# Notebook: a nanobody on a thioredoxin family protein

The target is a thioredoxin family protein from *Clostridium*, possibly one domain of a longer chain. The binder is a nanobody. Every structure and every binding outcome below is computed by a model; none has been measured at the bench. Residues are numbered sequentially along each chain, not by an antibody scheme.

Target sequence: MMMKITASKEVENLINNEPISIVYFTGTTCMACDVIKEKVSEIIKGYPKVKMGIINGEEEVKLAADYSVFSLPLLILYVDGKESFRASRNFSVLEFTEILDRYYTMMEL

Starting binder sequence: QVQLQESGGGLVQPGGSLRLSCAASGTIVSSSLMGWYRQAPGKERELVASINRLGRTTYAESVEGRFTISRDNVKNTLYLQMNSLKPEDTAMYYCRDMMSGSWGQGTQVTVSS

Here is the predicted structure of the unmutated complex.
């Protein structure tokens, strides 16, 4: 499940109220951003309890800076309210999926 | 190159059963996130079942308790056992390697009296 986020409170709610969540900073002028977003969105269909928030980092500059996001795209994975993994445009599908498999199974989700 | 070939579709009466198979090459089914999708006429393709590398399975609510995804690592084949079939299960069924994004060609399942 994916949702558009424009406010810091929405990010905090996602991270703290979901066992596993993804915060994805994207941009409208970033071609690689859409490819990665599509790939992640298909993968998380195999993990229905994972929630994903989408933030336009070109529009929400302060929010991006608050999360130490200085280039786009950036994917941040949160587990039990804590950042577990972060990846840029050189995103590895295998590495990301291995981390999801481990935590999703460990948390019996 | 990932290649996926589905089989086992057909015409079946309501309440009947079918087992779909997906023979894979260019990928190892036990090392990927594998899924069965379906597309009914006029509808979007939807995920009905998945199995991850560690063997954990998921099911769409509409098929839970009736469908079972499994795999045979020796034959490198993904299966979908479909029991208690209903007319609303009528669709083209597709195997997918969800990590690579590769699709099979599909096999038709028709549930009709």

The starting nanobody sits on two helical stretches of the target, K39 to G46 and V93 to T105, and the loop at Y47. In CDR1, binder L33 packs on target I43 and G46. In CDR2, R53 pairs with D101 and packs on E98, L54 packs on D101, T58 rests on G46 and P48, and R56 hydrogen-bonds to the backbone of L109. In CDR3, R96 forms a salt bridge with E42, while M99 packs on V93, L94 and T97. Framework residues Y37 and L47 reach E42 and K45. This design is the first reference; each mutant is compared with the reference of its moment.

## 1. Positions 33, 50, 53 and 54

The mutations are L to I at position 33, S to N at 50, R to E at 53 and L to H at 54. The old L33 covers I43 and G46, S50 only grazes G46, R53 pairs with D101, and L54 packs on D101.

The mutant is predicted to be severely damaging, so the reference stays. The model finds no reliable placement for it, leaving no new contacts to read. A likely contributor is E53, which puts negative charge where R53 faced acidic E98 and D101.

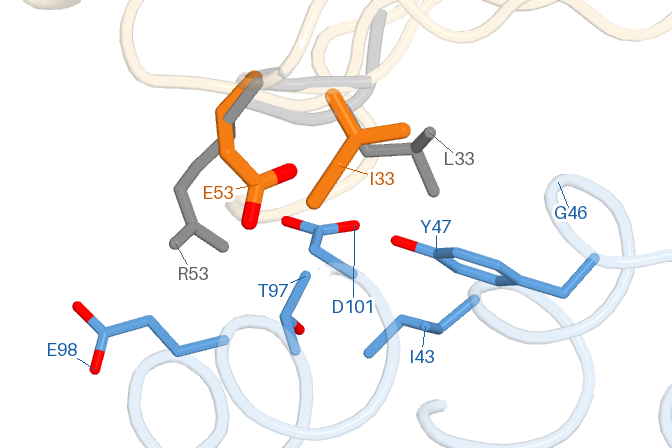
Close-up of R to E at position 53 and L to I at position 33, laid onto the earlier pose, with the old side chains gray, the new ones orange and target residues I43, G46, Y47, T97, E98 and D101 blue. Only one of the repeated predictions is pictured each time, with dashes for its possible hydrogen bonds; a bond that most other predictions lack is treated as absent in the text.

## 2. Positions 54 and 58

Here L becomes M at position 54 and T becomes N at 58. L54 packs on D101; T58 packs on G46 and P48.

This pair is predicted to be advantageous, and both mutations enter the reference. M54 keeps its packing on D101. N58 stays against P48, and its side chain now hydrogen-bonds to the backbone of K45. That polar contact may help, though the two mutations are not separated.

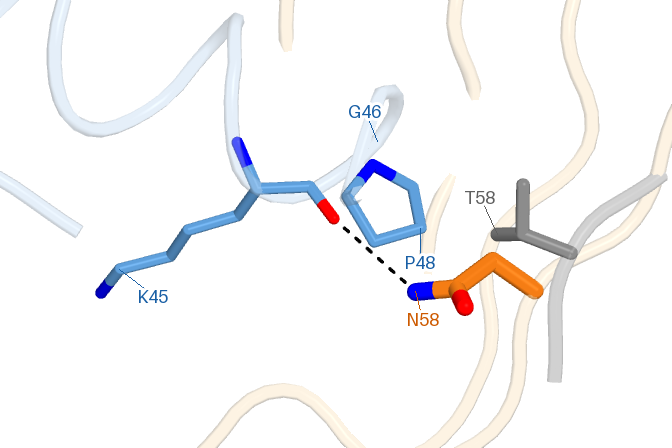
Close-up of T to N at position 58, with target residues K45, G46 and P48.

## 3. Positions 33 and 53

The mutations are L to I at position 33 and R to M at 53. In the reference, L33 packs on I43, G46 and Y47, and R53 holds a salt bridge with D101.

The modelled interaction gets weaker, and neither mutation is kept. I33 packs on I43, Y47 and T97. M53 packs on T97, E98 and D101, and its backbone hydrogen-bonds to D101; N58 gains a bond to the backbone of G46. Losing the charge pair is a plausible cost, but the added contacts leave the result only partly explained.

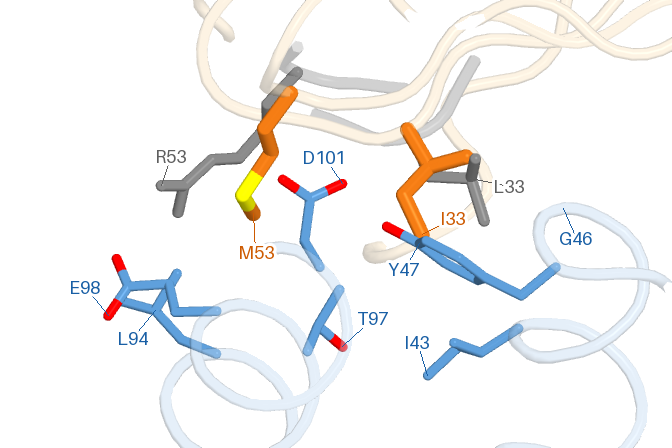
Close-up of R to M at position 53 and L to I at position 33, with target residues I43, G46, Y47, L94, T97, E98 and D101.

## 4. Positions 32, 33, 53 and 57

This mutant combines S to T at position 32, L to I at 33, R to M at 53 and T to I at 57. L33 and R53 start with the contacts just described; S32 and T57 have no steady contact with the target.

The combination is predicted to be advantageous, and all four mutations are carried forward. The binder shifts its pose. I33 now packs on I43 alone, and M53 on L94 and T97. N52 hydrogen-bonds to Y47, M54 adds E98, and R56 packs on Y47. In exchange, Y37 loses E42, L47 loses K45 and N58 loses P48.

Compared with the previous mutant, the added pair at 32 and 57 turns the outcome around. Neither residue touches the target steadily, so their effect is probably indirect, and the contacts do not show how it arises.

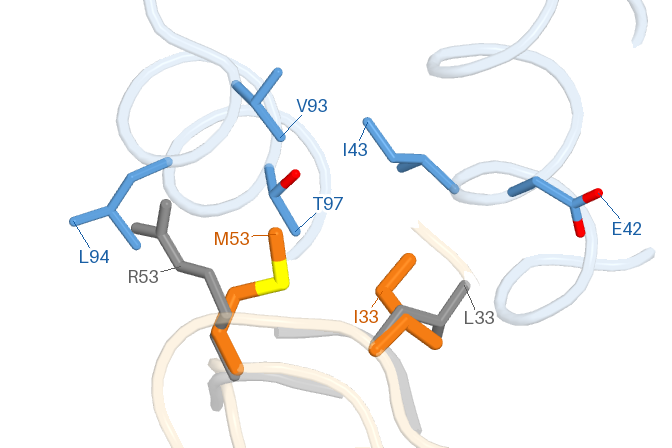
Close-up of R to M at position 53 and L to I at position 33, with the old binder laid onto the new pose and target residues E42, I43, V93, L94 and T97.

## 5. Positions 56 and 58

R becomes E at position 56, and N becomes Y at 58. In the current reference, R56 packs on Y47, forms a salt bridge with D101 and hydrogen-bonds to T105. N58 packs on G46 and bonds to its backbone.

Prediction puts this mutant far behind the reference, which is unchanged. No dependable pose emerges. Reversing the charge opposite D101 is a probable reason, with the bulk of Y58 a possible second one.

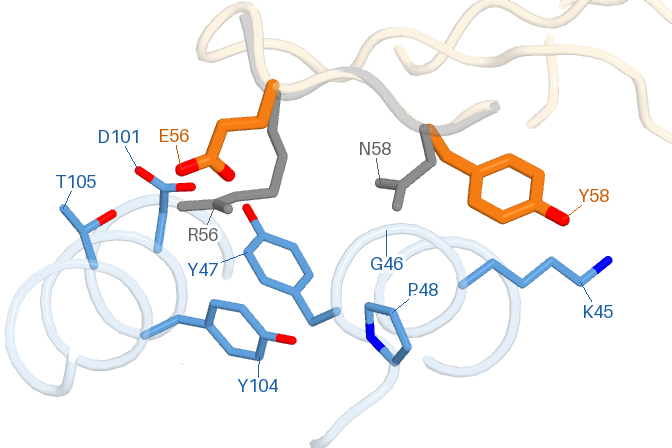
Close-up of R to E at position 56 and N to Y at position 58, laid onto the earlier pose, with target residues K45, G46, Y47, P48, D101, Y104 and T105.

## 6. Positions 56 and 98

The mutations are R to N at position 56 and M to K at 98. R56 makes the same three contacts, with Y47, D101 and T105, while M98 lightly brushes E42 and K45.

The mutant is predicted to be strongly damaging, and nothing is adopted. Its placement on the target is too uncertain to interpret. N56 carries no charge and cannot replace the salt bridge with D101, which may explain part of the loss; the share due to K98 is unknown.

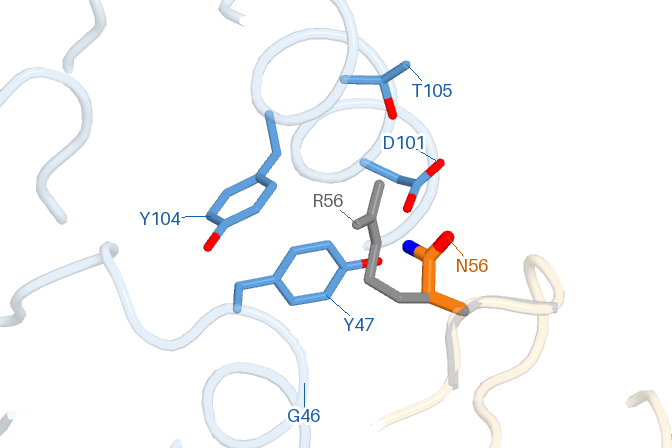
Close-up of R to N at position 56, laid onto the earlier pose, with target residues G46, Y47, D101, Y104 and T105.

## 7. Positions 33 and 98

I becomes M at position 33 and M becomes N at 98. I33 packs on I43, and M98 has only light contact with E42 and K45.

The modelled interaction gets much weaker, so the reference holds. This time the pose is readable. M33 makes only slight contact with E42, I43 and G46, and N98 only slight contact with E42. The thinner packing on I43 fits the drop, although it cannot be separated from the change at 98.

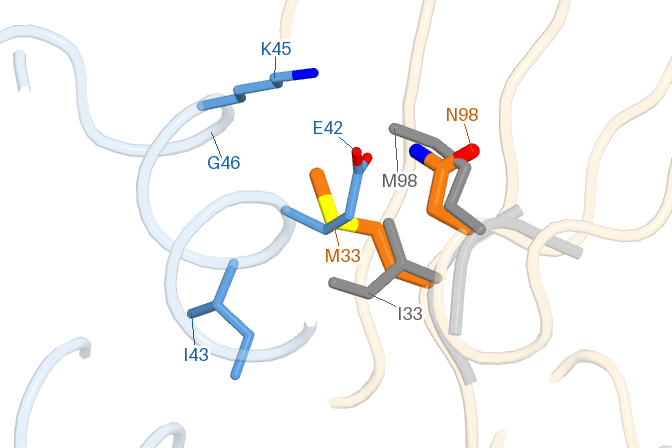
Close-up of I to M at position 33 and M to N at position 98, with target residues E42, I43, K45 and G46.

## 8. Positions 33, 56, 58 and 99

Four mutations come together: I to E at position 33, R to L at 56, N to D at 58 and M to F at 99. I33 packs on I43; R56 holds Y47, D101 and T105; N58 packs on G46 and bonds to its backbone; M99 packs on K39, E42 and I43.

The result is predicted to be severely damaging, and all four are dropped. The model cannot settle the binder on the site. E33 would set a charge against nonpolar I43, and L56 cannot form the salt bridge with D101; either could contribute.

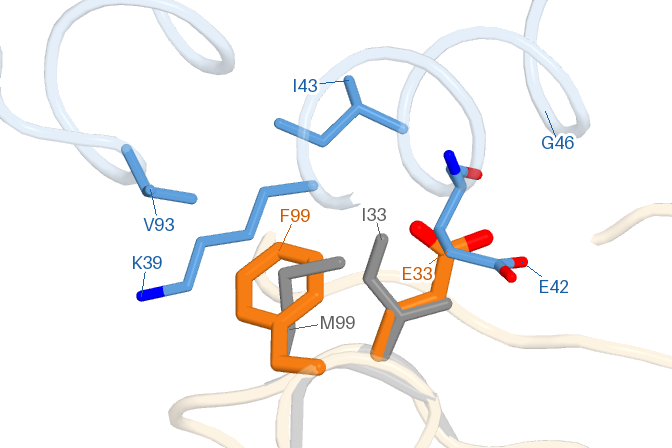
Close-up of M to F at position 99 and I to E at position 33, laid onto the earlier pose, with target residues K39, E42, I43, G46 and V93.

## 9. Positions 53 and 56

M becomes Y at position 53, and R becomes S at 56. M53 packs on L94 and T97; R56 again spans Y47, D101 and T105.

Far from being tolerated, the pair is predicted to be heavily damaging, and the reference remains. No trustworthy interface can be described. S56 is short and uncharged, so losing the D101 salt bridge is a reasonable suspect. The effect of Y53 stays unresolved.

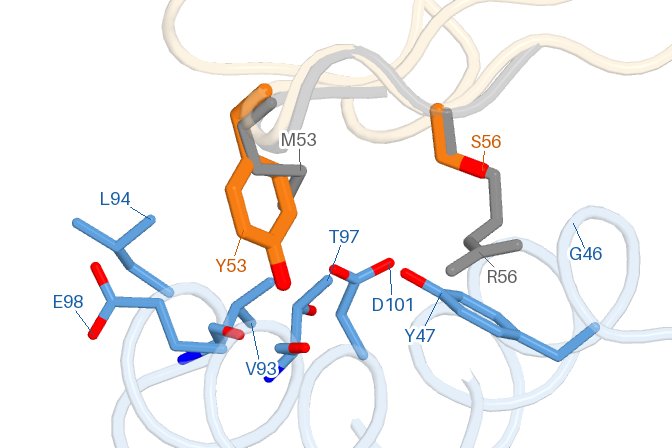
Close-up of M to Y at position 53 and R to S at position 56, laid onto the earlier pose, with target residues G46, Y47, V93, L94, T97, E98 and D101.

## 10. Positions 54 and 58

The mutations are M to L at position 54 and N to T at 58. M54 packs on E98 and D101. N58 packs on G46 and hydrogen-bonds to its backbone.

The modelled interaction gets stronger, and both mutations join the reference. L54 packs on T97 as well as E98 and D101. T58 keeps G46 but gives up the hydrogen bond, and L47 again packs on K45. The wider nonpolar packing of L54 may outweigh the lost bond, though only the pair was tested.

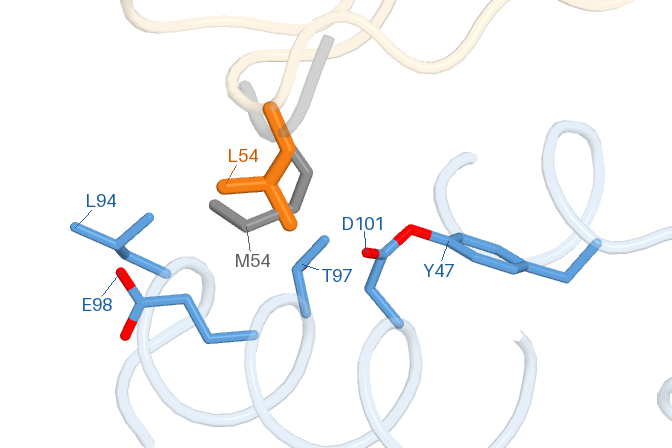
Close-up of M to L at position 54, with target residues Y47, L94, T97, E98 and D101.

## 11. Positions 54 and 56

L becomes A at position 54 and R becomes H at 56. L54 packs on T97, E98 and D101; R56 contacts Y47, D101 and T105.

This mutant is predicted to be badly damaging, and the reference is retained. The computed pose is not reliable. A54 has much less side chain for packing, and H56 is less dependably charged than arginine, so both changes may weaken the site.

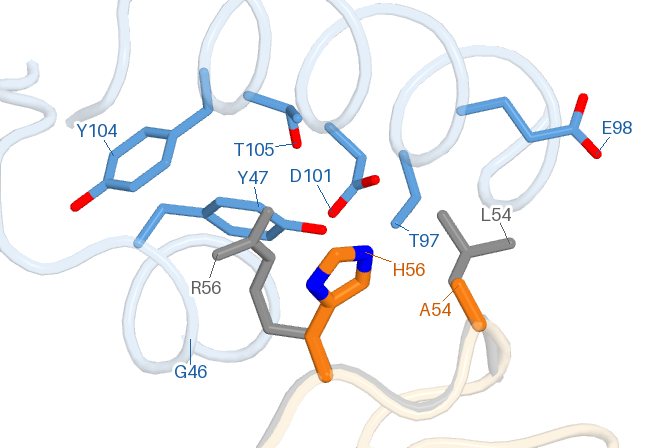
Close-up of R to H at position 56 and L to A at position 54, laid onto the earlier pose, with target residues G46, Y47, T97, E98, D101, Y104 and T105.

## 12. Positions 54, 56, 96 and 98

The mutations are L to N at position 54, R to K at 56, R to K at 96 and M to Y at 98. L54 and R56 have the contacts given above. R96 forms a salt bridge with E42 while lying near the like-charged K45, and M98 packs on E42.

The modelled interaction weakens greatly; none of the four is kept. Again no firm placement appears. Since lysine preserves positive charge at 56 and 96, lost charge is not the explanation. Polar N54 in place of nonpolar L54 is one candidate among four.

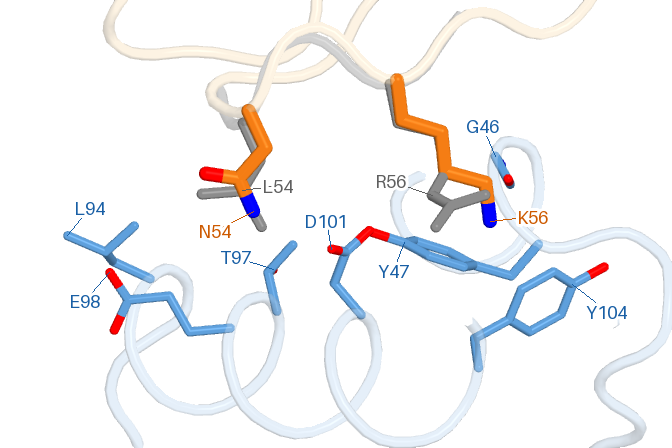
Close-up of L to N at position 54 and R to K at position 56, laid onto the earlier pose, with target residues G46, Y47, L94, T97, E98, D101 and Y104.

## 13. Positions 52 and 58

N becomes Y at position 52, and T becomes P at 58. N52 hydrogen-bonds to Y47, and T58 packs on G46.

The pair is predicted to be very damaging, leaving the reference as it was. The model offers no pose worth reading. Y52 is much larger than asparagine and may not fit the same space; P58 could also matter.

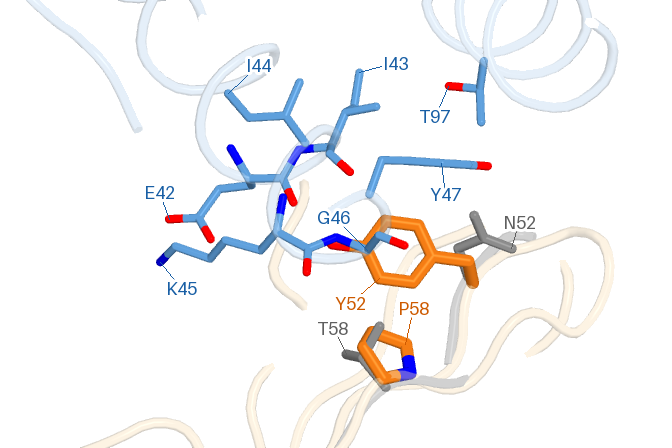
Close-up of N to Y at position 52 and T to P at position 58, laid onto the earlier pose, with target residues E42, I43, I44, K45, G46, Y47 and T97.

## 14. Positions 33, 53, 57 and 99

This mutant has I to S at position 33, M to R at 53, I to T at 57 and M to L at 99. I33 packs on I43, M53 on T97, and M99 on K39, E42, I43 and V93. I57 has no steady target contact.

A large loss is predicted, and the reference keeps its residues. The binder's position cannot be assigned with confidence. S33 is small and polar, a poor substitute for isoleucine beside I43, but the four changes cannot be ranked.

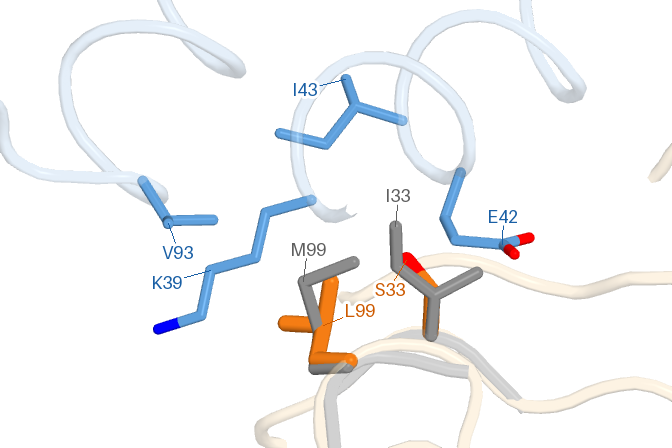
Close-up of M to L at position 99 and I to S at position 33, laid onto the earlier pose, with target residues K39, E42, I43 and V93.

## 15. Positions 33 and 54

I becomes M at position 33 and L becomes E at 54. I33 packs on I43; L54 packs on T97, E98 and D101.

The mutant is predicted to be severely damaging, and neither mutation is adopted, yet its pose is readable. M33 packs on I43, G46 and Y47. Y37 bonds to E42, N52 to D101, and T58 adds P48, while M98 and M99 lose their packing on E42. E54 lies close to E98, and that like-charge repulsion is the likeliest reason the gains do not help.

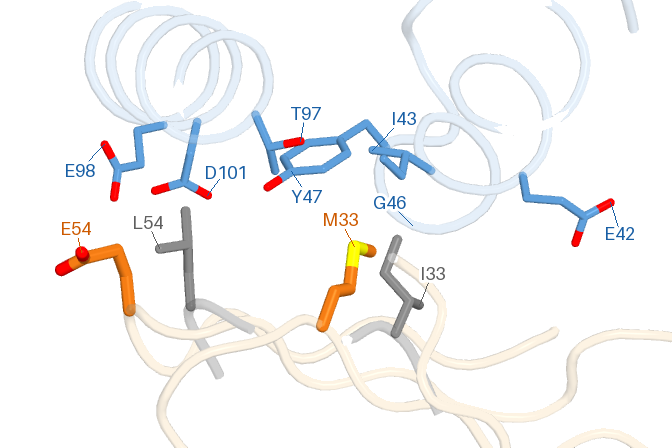
Close-up of L to E at position 54 and I to M at position 33, with target residues E42, I43, G46, Y47, T97, E98 and D101.

## 16. Positions 33 and 56

The mutations are I to L at position 33 and R to D at 56. I33 packs on I43, and R56 packs on Y47, pairs with D101 and hydrogen-bonds to T105.

Prediction again shows a large loss, and the reference stands. The model gives no settled interface. D56 would face D101 with the same charge, a probable cause; L33 is not tested alone.

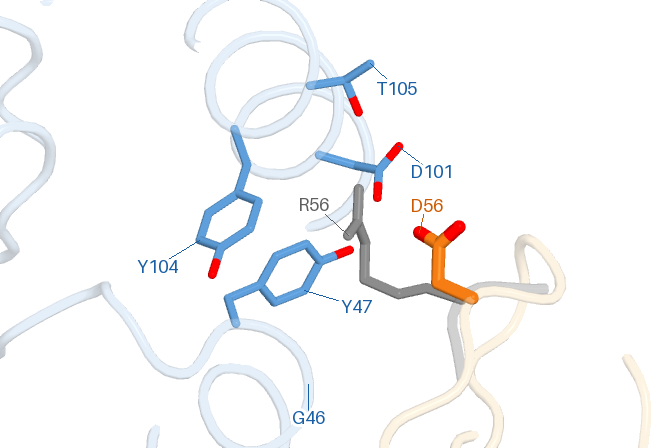
Close-up of R to D at position 56, laid onto the earlier pose, with target residues G46, Y47, D101, Y104 and T105.

## The final design

The overall best is the reference set by mutant 10, predicted to be far better than the starting design. Positions 54 and 58 are back to their original L and T, so four differences remain: T32, I33, M53 and I57.

Final binder sequence: QVQLQESGGGLVQPGGSLRLSCAASGTIVSSTIMGWYRQAPGKERELVASINMLGRITYAESVEGRFTISRDNVKNTLYLQMNSLKPEDTAMYYCRDMMSGSWGQGTQVTVSS

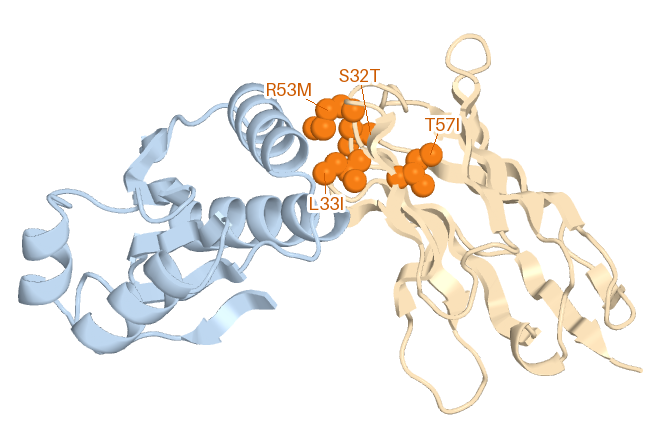
The whole final complex, with the target pale blue, the binder pale orange and the side chains that differ from the start shown as orange spheres.

## What this target wants from a binder

The predictions favor an arginine at binder position 56, where it meets Y47, D101 and T105. Seven replacements there, including lysine, all accompany large losses, though always with other mutations.

Position 54 favors a nonpolar side chain of good size over T97, E98 and D101. Leucine and methionine both appear in successful designs; A, N, H and E appear only in failing combinations. Acidic residues facing E98 or D101 are best avoided.

At 33, isoleucine against I43 works in the final setting, while M, L, S and E all fall in combinations. Methionine at 53 suits T97, but its benefit appears only alongside T32 and I57, a reminder that residues without steady target contact can still matter.

Position 58 accepts threonine or asparagine near G46; Y, D and P are riskier. The predictions also favor keeping N52 for Y47, R96 for E42, and the methionines at 98 and 99 around E42 and I43, although no change at these four positions was tested alone.